# Side-chain requirements for a minibinder against glutamate-ammonia-ligase adenylyltransferase

The helical site considered here, on glutamate-ammonia-ligase adenylyltransferase from Pseudomonadota, posed a mixed chemical problem. Leucine, isoleucine, methionine and alanine formed a nonpolar surface interrupted by arginines and glutamates, so a binder had to cover hydrocarbon without leaving buried charges unpaired. All structures and changes in binding described here were computed, and none was measured experimentally.

Target sequence: MIAHPEWLTELESQPPQADEWQHYAAWLQEALCNVSDEAGLMRELRLFRRRIMVRIAWAQTLALVTEESILQQLSYLAETLIVAARDWLYDACCREWERRAMRRAKRNRC

Starting binder, 78 residues: QKASSRFESIEFIFFINEMLDAFFDALERGDPGAIEEFERLMEKHARVLESSGSPERRRIFRRLFSLFLRFFRRRRRR

Predicted complex (target, then binder):
């Protein structure tokens, strides 16, 4: 079912905590830091979603945290993914626009 | 649907997961048809939550759905 056996090891050594949603943004940014194209963005967003969903399902099934915490984690996970996609795509657009402006500036000089 | 609270919890996790998958699919395709498919799927899930979900779960789902729609509106405003 899970293609990532290291996630099971993580669950055992670092059990889900009620407040771990506070780290989602930092964890996702680590996964995205070397991503250079939209295909990579999509792969990392889908992978991060699965990784955290496994942790949420584990915590819910074993009653490690409250239902309120589960709802909070789901809400923060979704929001984190939306914001990361928005910010990454915005930054990519800005970098492309800067490259075009620099090429135009260089062409104007002989 | 006529299930205990444990089925409601699993159902909500499933709905959030499906919402995120549909979001990623719409983002990858980028066309107006993909966004319309996303909206239809989310409205279907919202109706299920209205009949079986707690007020808190319904509010969370609607808030996230609204965030996703605003995301796509901003991209189209170029």

The binder met the site with its helices 1 and 3. Each design was made from, and compared with, the working design, meaning the best found up to that point.

## Contacts along helices 1 and 3

E28V/E56R/L64A/R74K greatly reduced predicted binding. Binder Val28 still touched target Met42 but could not reproduce the glutamate's salt bridge to target Arg46, and binder Ala64 only grazed target Ala78, against which the leucine had rested. Binder Arg56 kept the contact with target Leu71, while position 74 stayed unengaged. Either loss could have contributed.

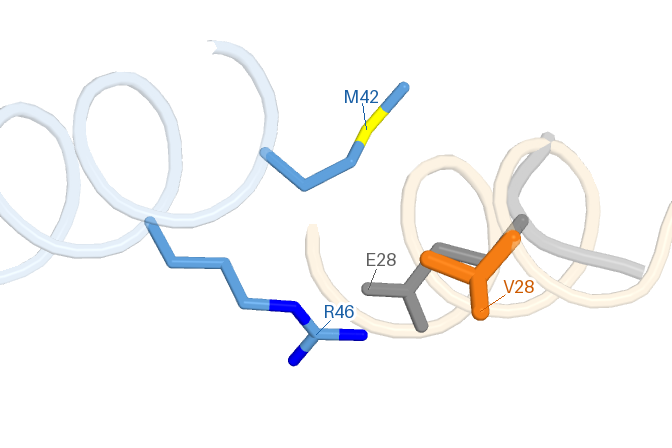
E28V beside target Met42 and Arg46, with the old side chain in gray, the new one in orange and target residues in blue. The close-ups each come from a single predicted structure, whose polar contacts are dashed; the discussion ignores those that don't recur across predictions.

With I16L alone, predicted binding fell sharply. Binder Ile16 had lain against target Met53 and Leu74, whereas leucine reached only Leu74, and binder Phe12 and Ile13 also lost contacts. Since the two isomers are similarly hydrophobic, shape was the likely cause.

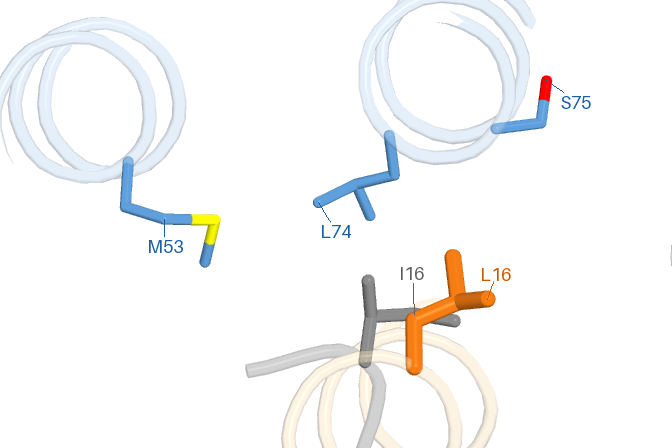
I16L with target Met53, Leu74 and Ser75.

D21Y/I60N/L64Q/F71M also produced a large reduction in predicted binding. The binder settled differently, losing the salt bridge from Asp21 to target Arg49, the contact of Ile60 with target Ser75, and those of Phe71 with target Ala85 and Arg86. Binder Gln64 left target Ala78 and hydrogen-bonded to Arg86, apparently too little compensation.

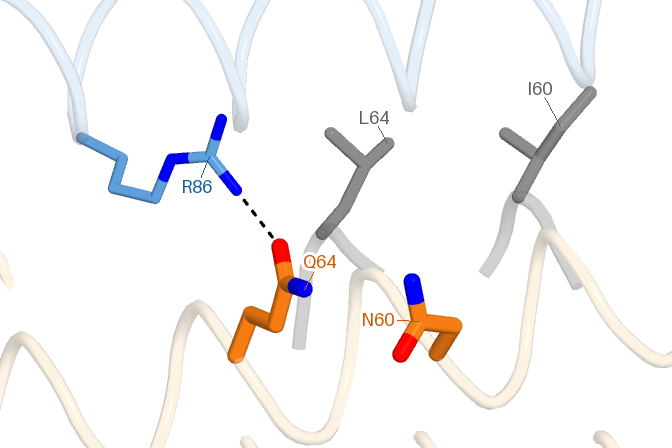
L64Q and I60N with target Arg86, the old binder superimposed on the new pose.

Predicted binding was much reduced by N17Y/F23L/L27E/R78Y. No reliable arrangement of the complex emerged, so new contacts could not be read. Previously, binder Asn17 had hydrogen-bonded to target Arg49, Phe23 had covered target Ile82 and Ala85, and Leu27 had met target Met42 and Leu89; binder Arg78 lay in an unengaged loop. Placing a charge at the nonpolar position 27 was one plausible cause.

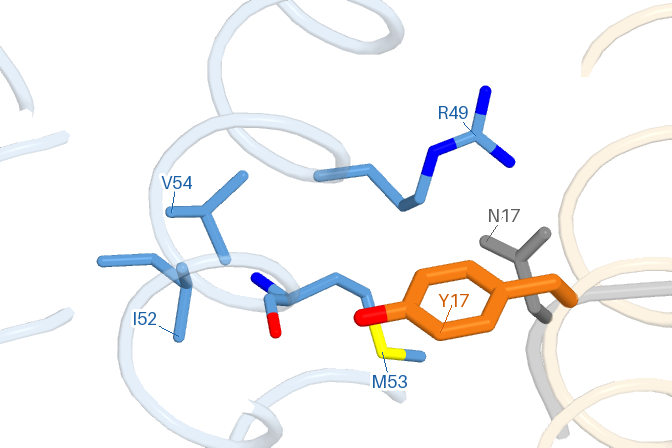
N17Y, laid onto the earlier design's pose, with target Arg49, Ile52, Met53 and Val54.

N17D/F24Y/E28H/F68L likewise left predicted binding far lower. Binder Asp17 formed a salt bridge with target Arg49, and Leu68 maintained contact with target Ile82. However, binder Tyr24 lost the phenylalanine's contacts with target Arg49 and Leu81, and His28 gave up both target Met42 and the salt bridge to Arg46. The new ion pair seemingly did not offset these losses.

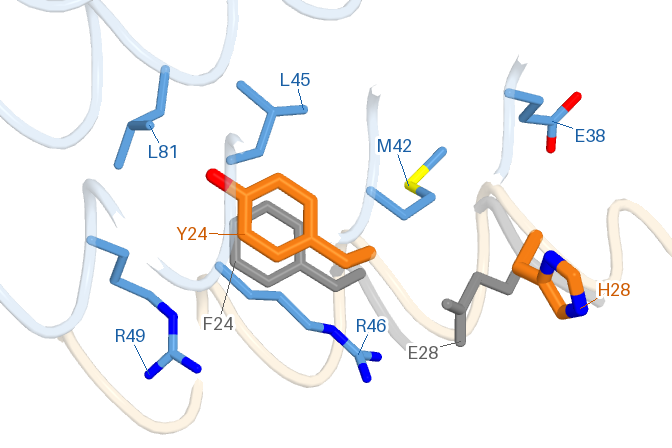
F24Y and E28H with target Glu38, Met42, Leu45, Arg46, Arg49 and Leu81.

## The polar edge and the central patch

R63N left predicted binding essentially unchanged and was not retained. Binder Arg63 had hydrogen-bonded to target Ser75 and paired with Glu79, and the shorter asparagine did neither. Such interactions may yield little net gain when water competes for them.

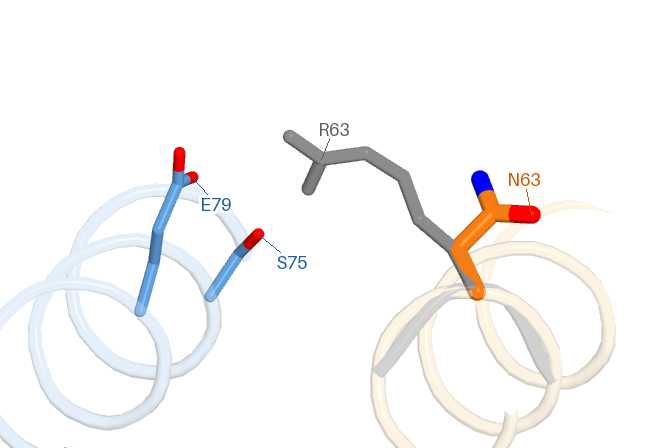
R63N with target Ser75 and Glu79.

The single mutation L20N reduced predicted binding drastically, and the complex could no longer be modelled with confidence. Binder Leu20 had sat among target Ala78, Leu81 and Arg49, whose side chain has a hydrocarbon stem. An amide there would probably shed water without finding adequate replacement partners.

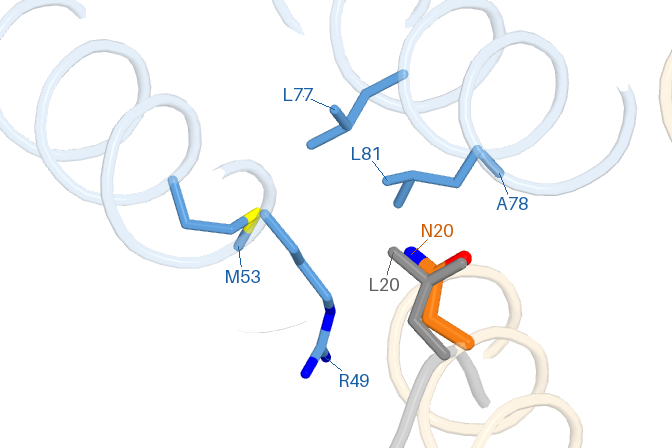
L20N with target Arg49, Met53, Leu77, Ala78 and Leu81.

For F12H/I13V/L20M/R57Q, the reduction in predicted binding was again large. Binder His12 lost target Leu74, the smaller Val13 lost target Gln60 and Ile70, and Met20 exchanged target Leu81 for Leu77. Binder Gln57 could not sustain the salt bridge to target Glu67. With so much altered, no one mutation could be held responsible.

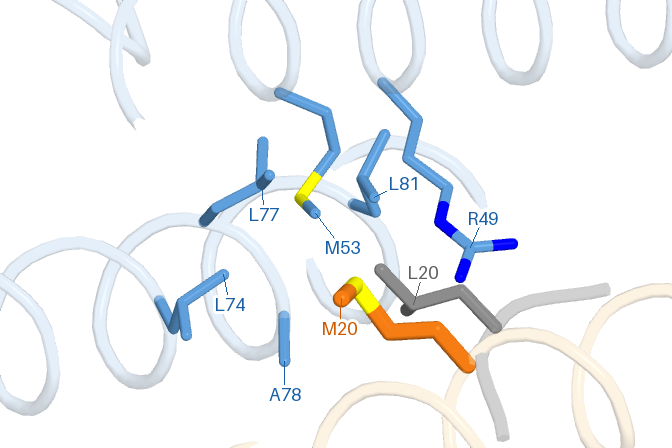
L20M with target Arg49, Met53, Leu74, Leu77, Ala78 and Leu81.

## Position 24, the nonpolar core and the flank of helix 3

F24M improved predicted binding and was carried into the working design. Binder Met24 touched the same target residues as the phenylalanine: Met42, Leu45, Arg46, Arg49 and Leu81. Binder Leu20 gained target Leu77, while Phe23 lost target Ala85 and Leu27 lost target Leu89. The contacts alone did not explain the improvement, although a flexible nonpolar chain may have fitted the pocket better than a rigid ring.

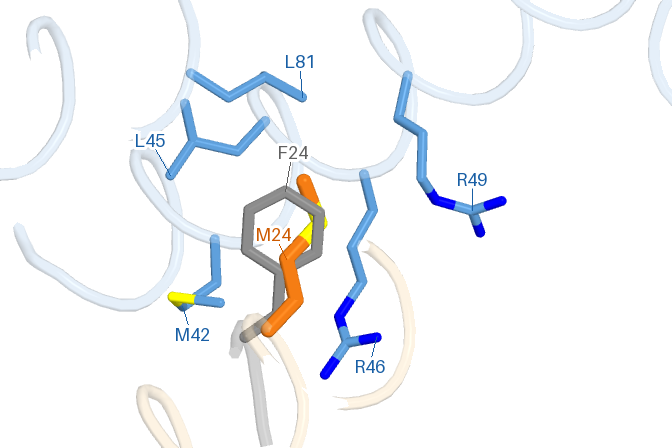
F24M with target Met42, Leu45, Arg46, Arg49 and Leu81.

R74E made no appreciable difference to predicted binding and was set aside. In the working design, binder Arg74 lay near the similarly charged target Arg86. Glutamate removed that apposition but formed no lasting contact, suggesting that any repulsion had been minor.

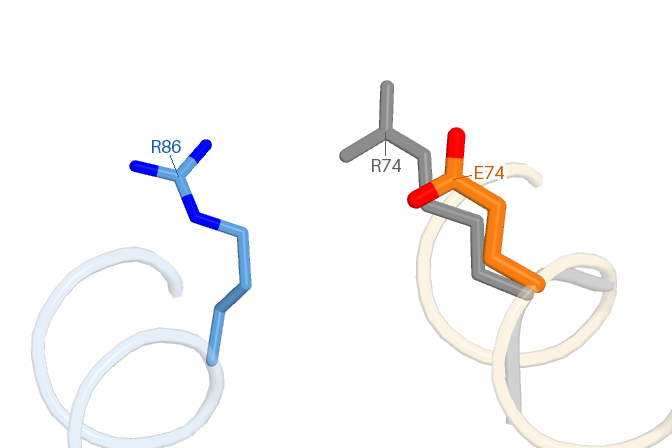
R74E with target Arg86.

I16V/L64K/F68R/R74F lowered predicted binding substantially. Binder Val16 kept target Met53 and Leu74, and Phe74 found target Tyr90, but Lys64 left target Ala78 and Arg68 left target Ile82. The binder moved, and its Ile13 lost target Ile56, Gln60 and Ile70. Introducing charges against a nonpolar surface plausibly drove the rearrangement.

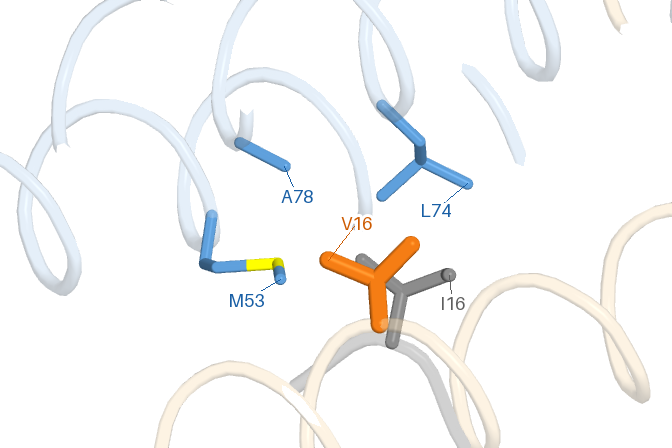
I16V with target Met53, Leu74 and Ala78.

L20I was enough to reduce predicted binding severely. Binder Ile20 retained target Arg49, Ala78 and Leu81 but not Leu77, and binder Ile13 again lost target Ile56, Gln60 and Ile70. Branching closer to the backbone may have disturbed the seating of helix 1. Together with L20N, this implied that the position needed leucine's shape as well as its hydrophobicity.

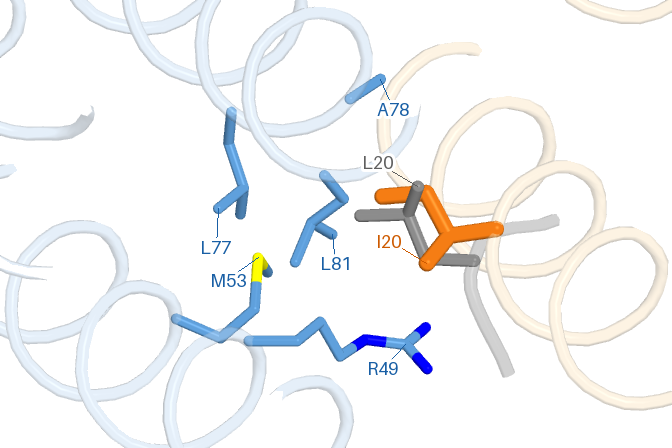
L20I with target Arg49, Met53, Leu77, Ala78 and Leu81.

After R6Q/I16V/L64A/F71M, predicted binding was markedly reduced. Binder Gln6 lay against target Glu67, replacing the arginine's hydrogen bond to the backbone of target Thr61. On the binder's nonpolar face, Val16 lost target Met53, Ala64 lost target Ala78, and Met71 kept target Arg86 but not Ala85. Several shortened side chains together probably left the interface underfilled.

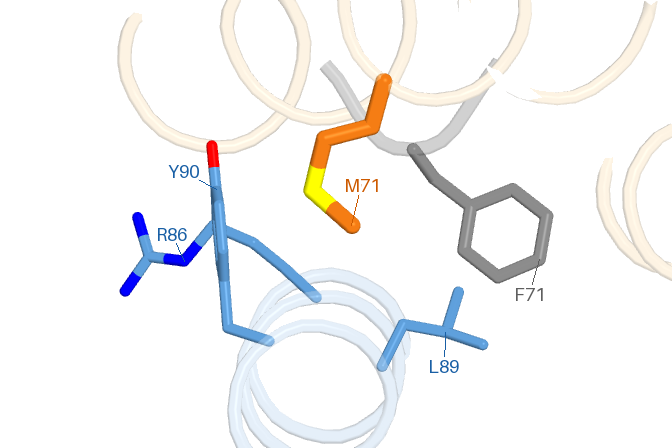
F71M with target Arg86, Leu89 and Tyr90, the old binder superimposed on the new pose.

M24D reduced predicted binding. Binder Asp24 gained a salt bridge to target Arg49 and still touched Arg46, but surrendered target Met42, Leu45 and Leu81. Despite its bordering arginines, this pocket appeared to prefer nonpolar filling to charge pairing.

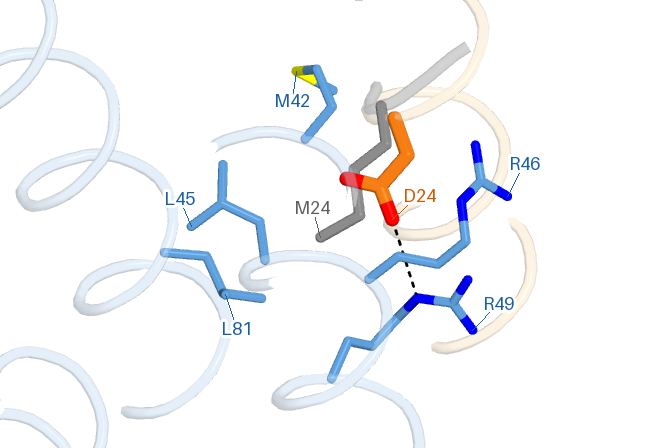
M24D with target Met42, Leu45, Arg46, Arg49 and Leu81.

Predicted binding was about the same after L69R, which was not adopted. Neither leucine nor arginine at this binder position engaged the target persistently, consistent with a side chain lying outside the interface.

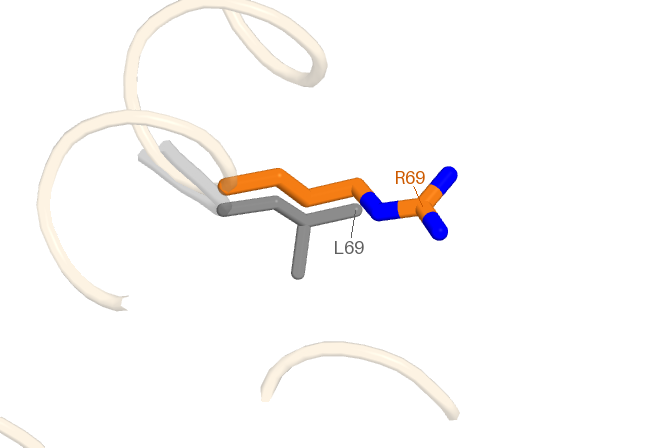
L69R, with no target residue near enough to be drawn.

I10M/F68I/R70E/F71M improved predicted binding and became the working design. Binder Met10 rested against target Gln60, which the isoleucine had only brushed. Binder Ile68 and Met71 preserved the aromatic residues' contacts with target Ile82 and with Ala85 and Arg86, respectively, and binder Leu27 regained target Leu89. Position 70 remained unengaged. The gain could not be assigned to one mutation, and F71M had also appeared in two designs with much reduced predicted binding.

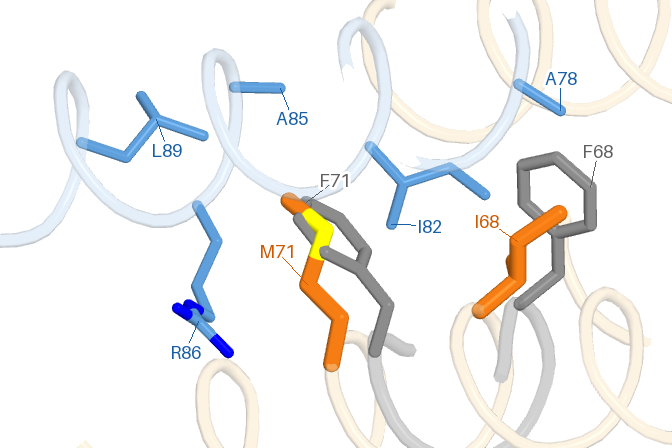
F71M and F68I with target Ala78, Ile82, Ala85, Arg86 and Leu89.

## The resulting interface

The best design overall carried I10M/F24M/F68I/R70E/F71M. Its predicted binding was greatly improved over the start, and its interface was modelled with confidence.

Final binder sequence: QKASSRFESMEFIFFINEMLDAFMDALERGDPGAIEEFERLMEKHARVLESSGSPERRRIFRRLFSLILEMFRRRRRR

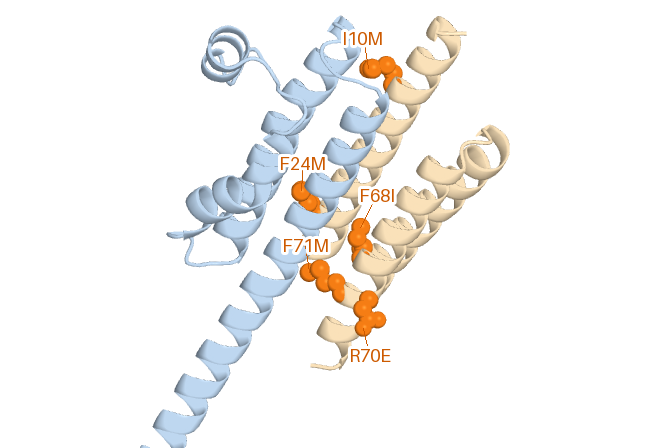
The whole final complex, with the target in pale blue, the binder in pale orange and side chains differing from the start as orange spheres.

The predictions favored a closely fitted nonpolar face on binder helix 1: Ile16 against target Met53 and Leu74, Leu20 against target Arg49, Ala78 and Leu81, and Met24 in the pocket beside target Met42 and Leu45. Swapping isomers at position 16 or 20 was disfavored, as were asparagine at 20 and aspartate at 24.

Evidence from combined mutations was less direct. It supported keeping binder Phe12, Ile13, Phe23, Leu27 and Leu64, with methionine at position 10 and flexible or branched nonpolar residues at 68 and 71 over target Ile82 and Ala85. It also supported retaining the salt bridges from binder Asp21 and Glu28 to target Arg49 and Arg46, and from binder Arg57 to target Glu67. Binder positions 63, 69 and 74 tolerated the single mutations tested. Overall, the predictions favored pairing charges around the nonpolar face while avoiding charged or undersized side chains within it.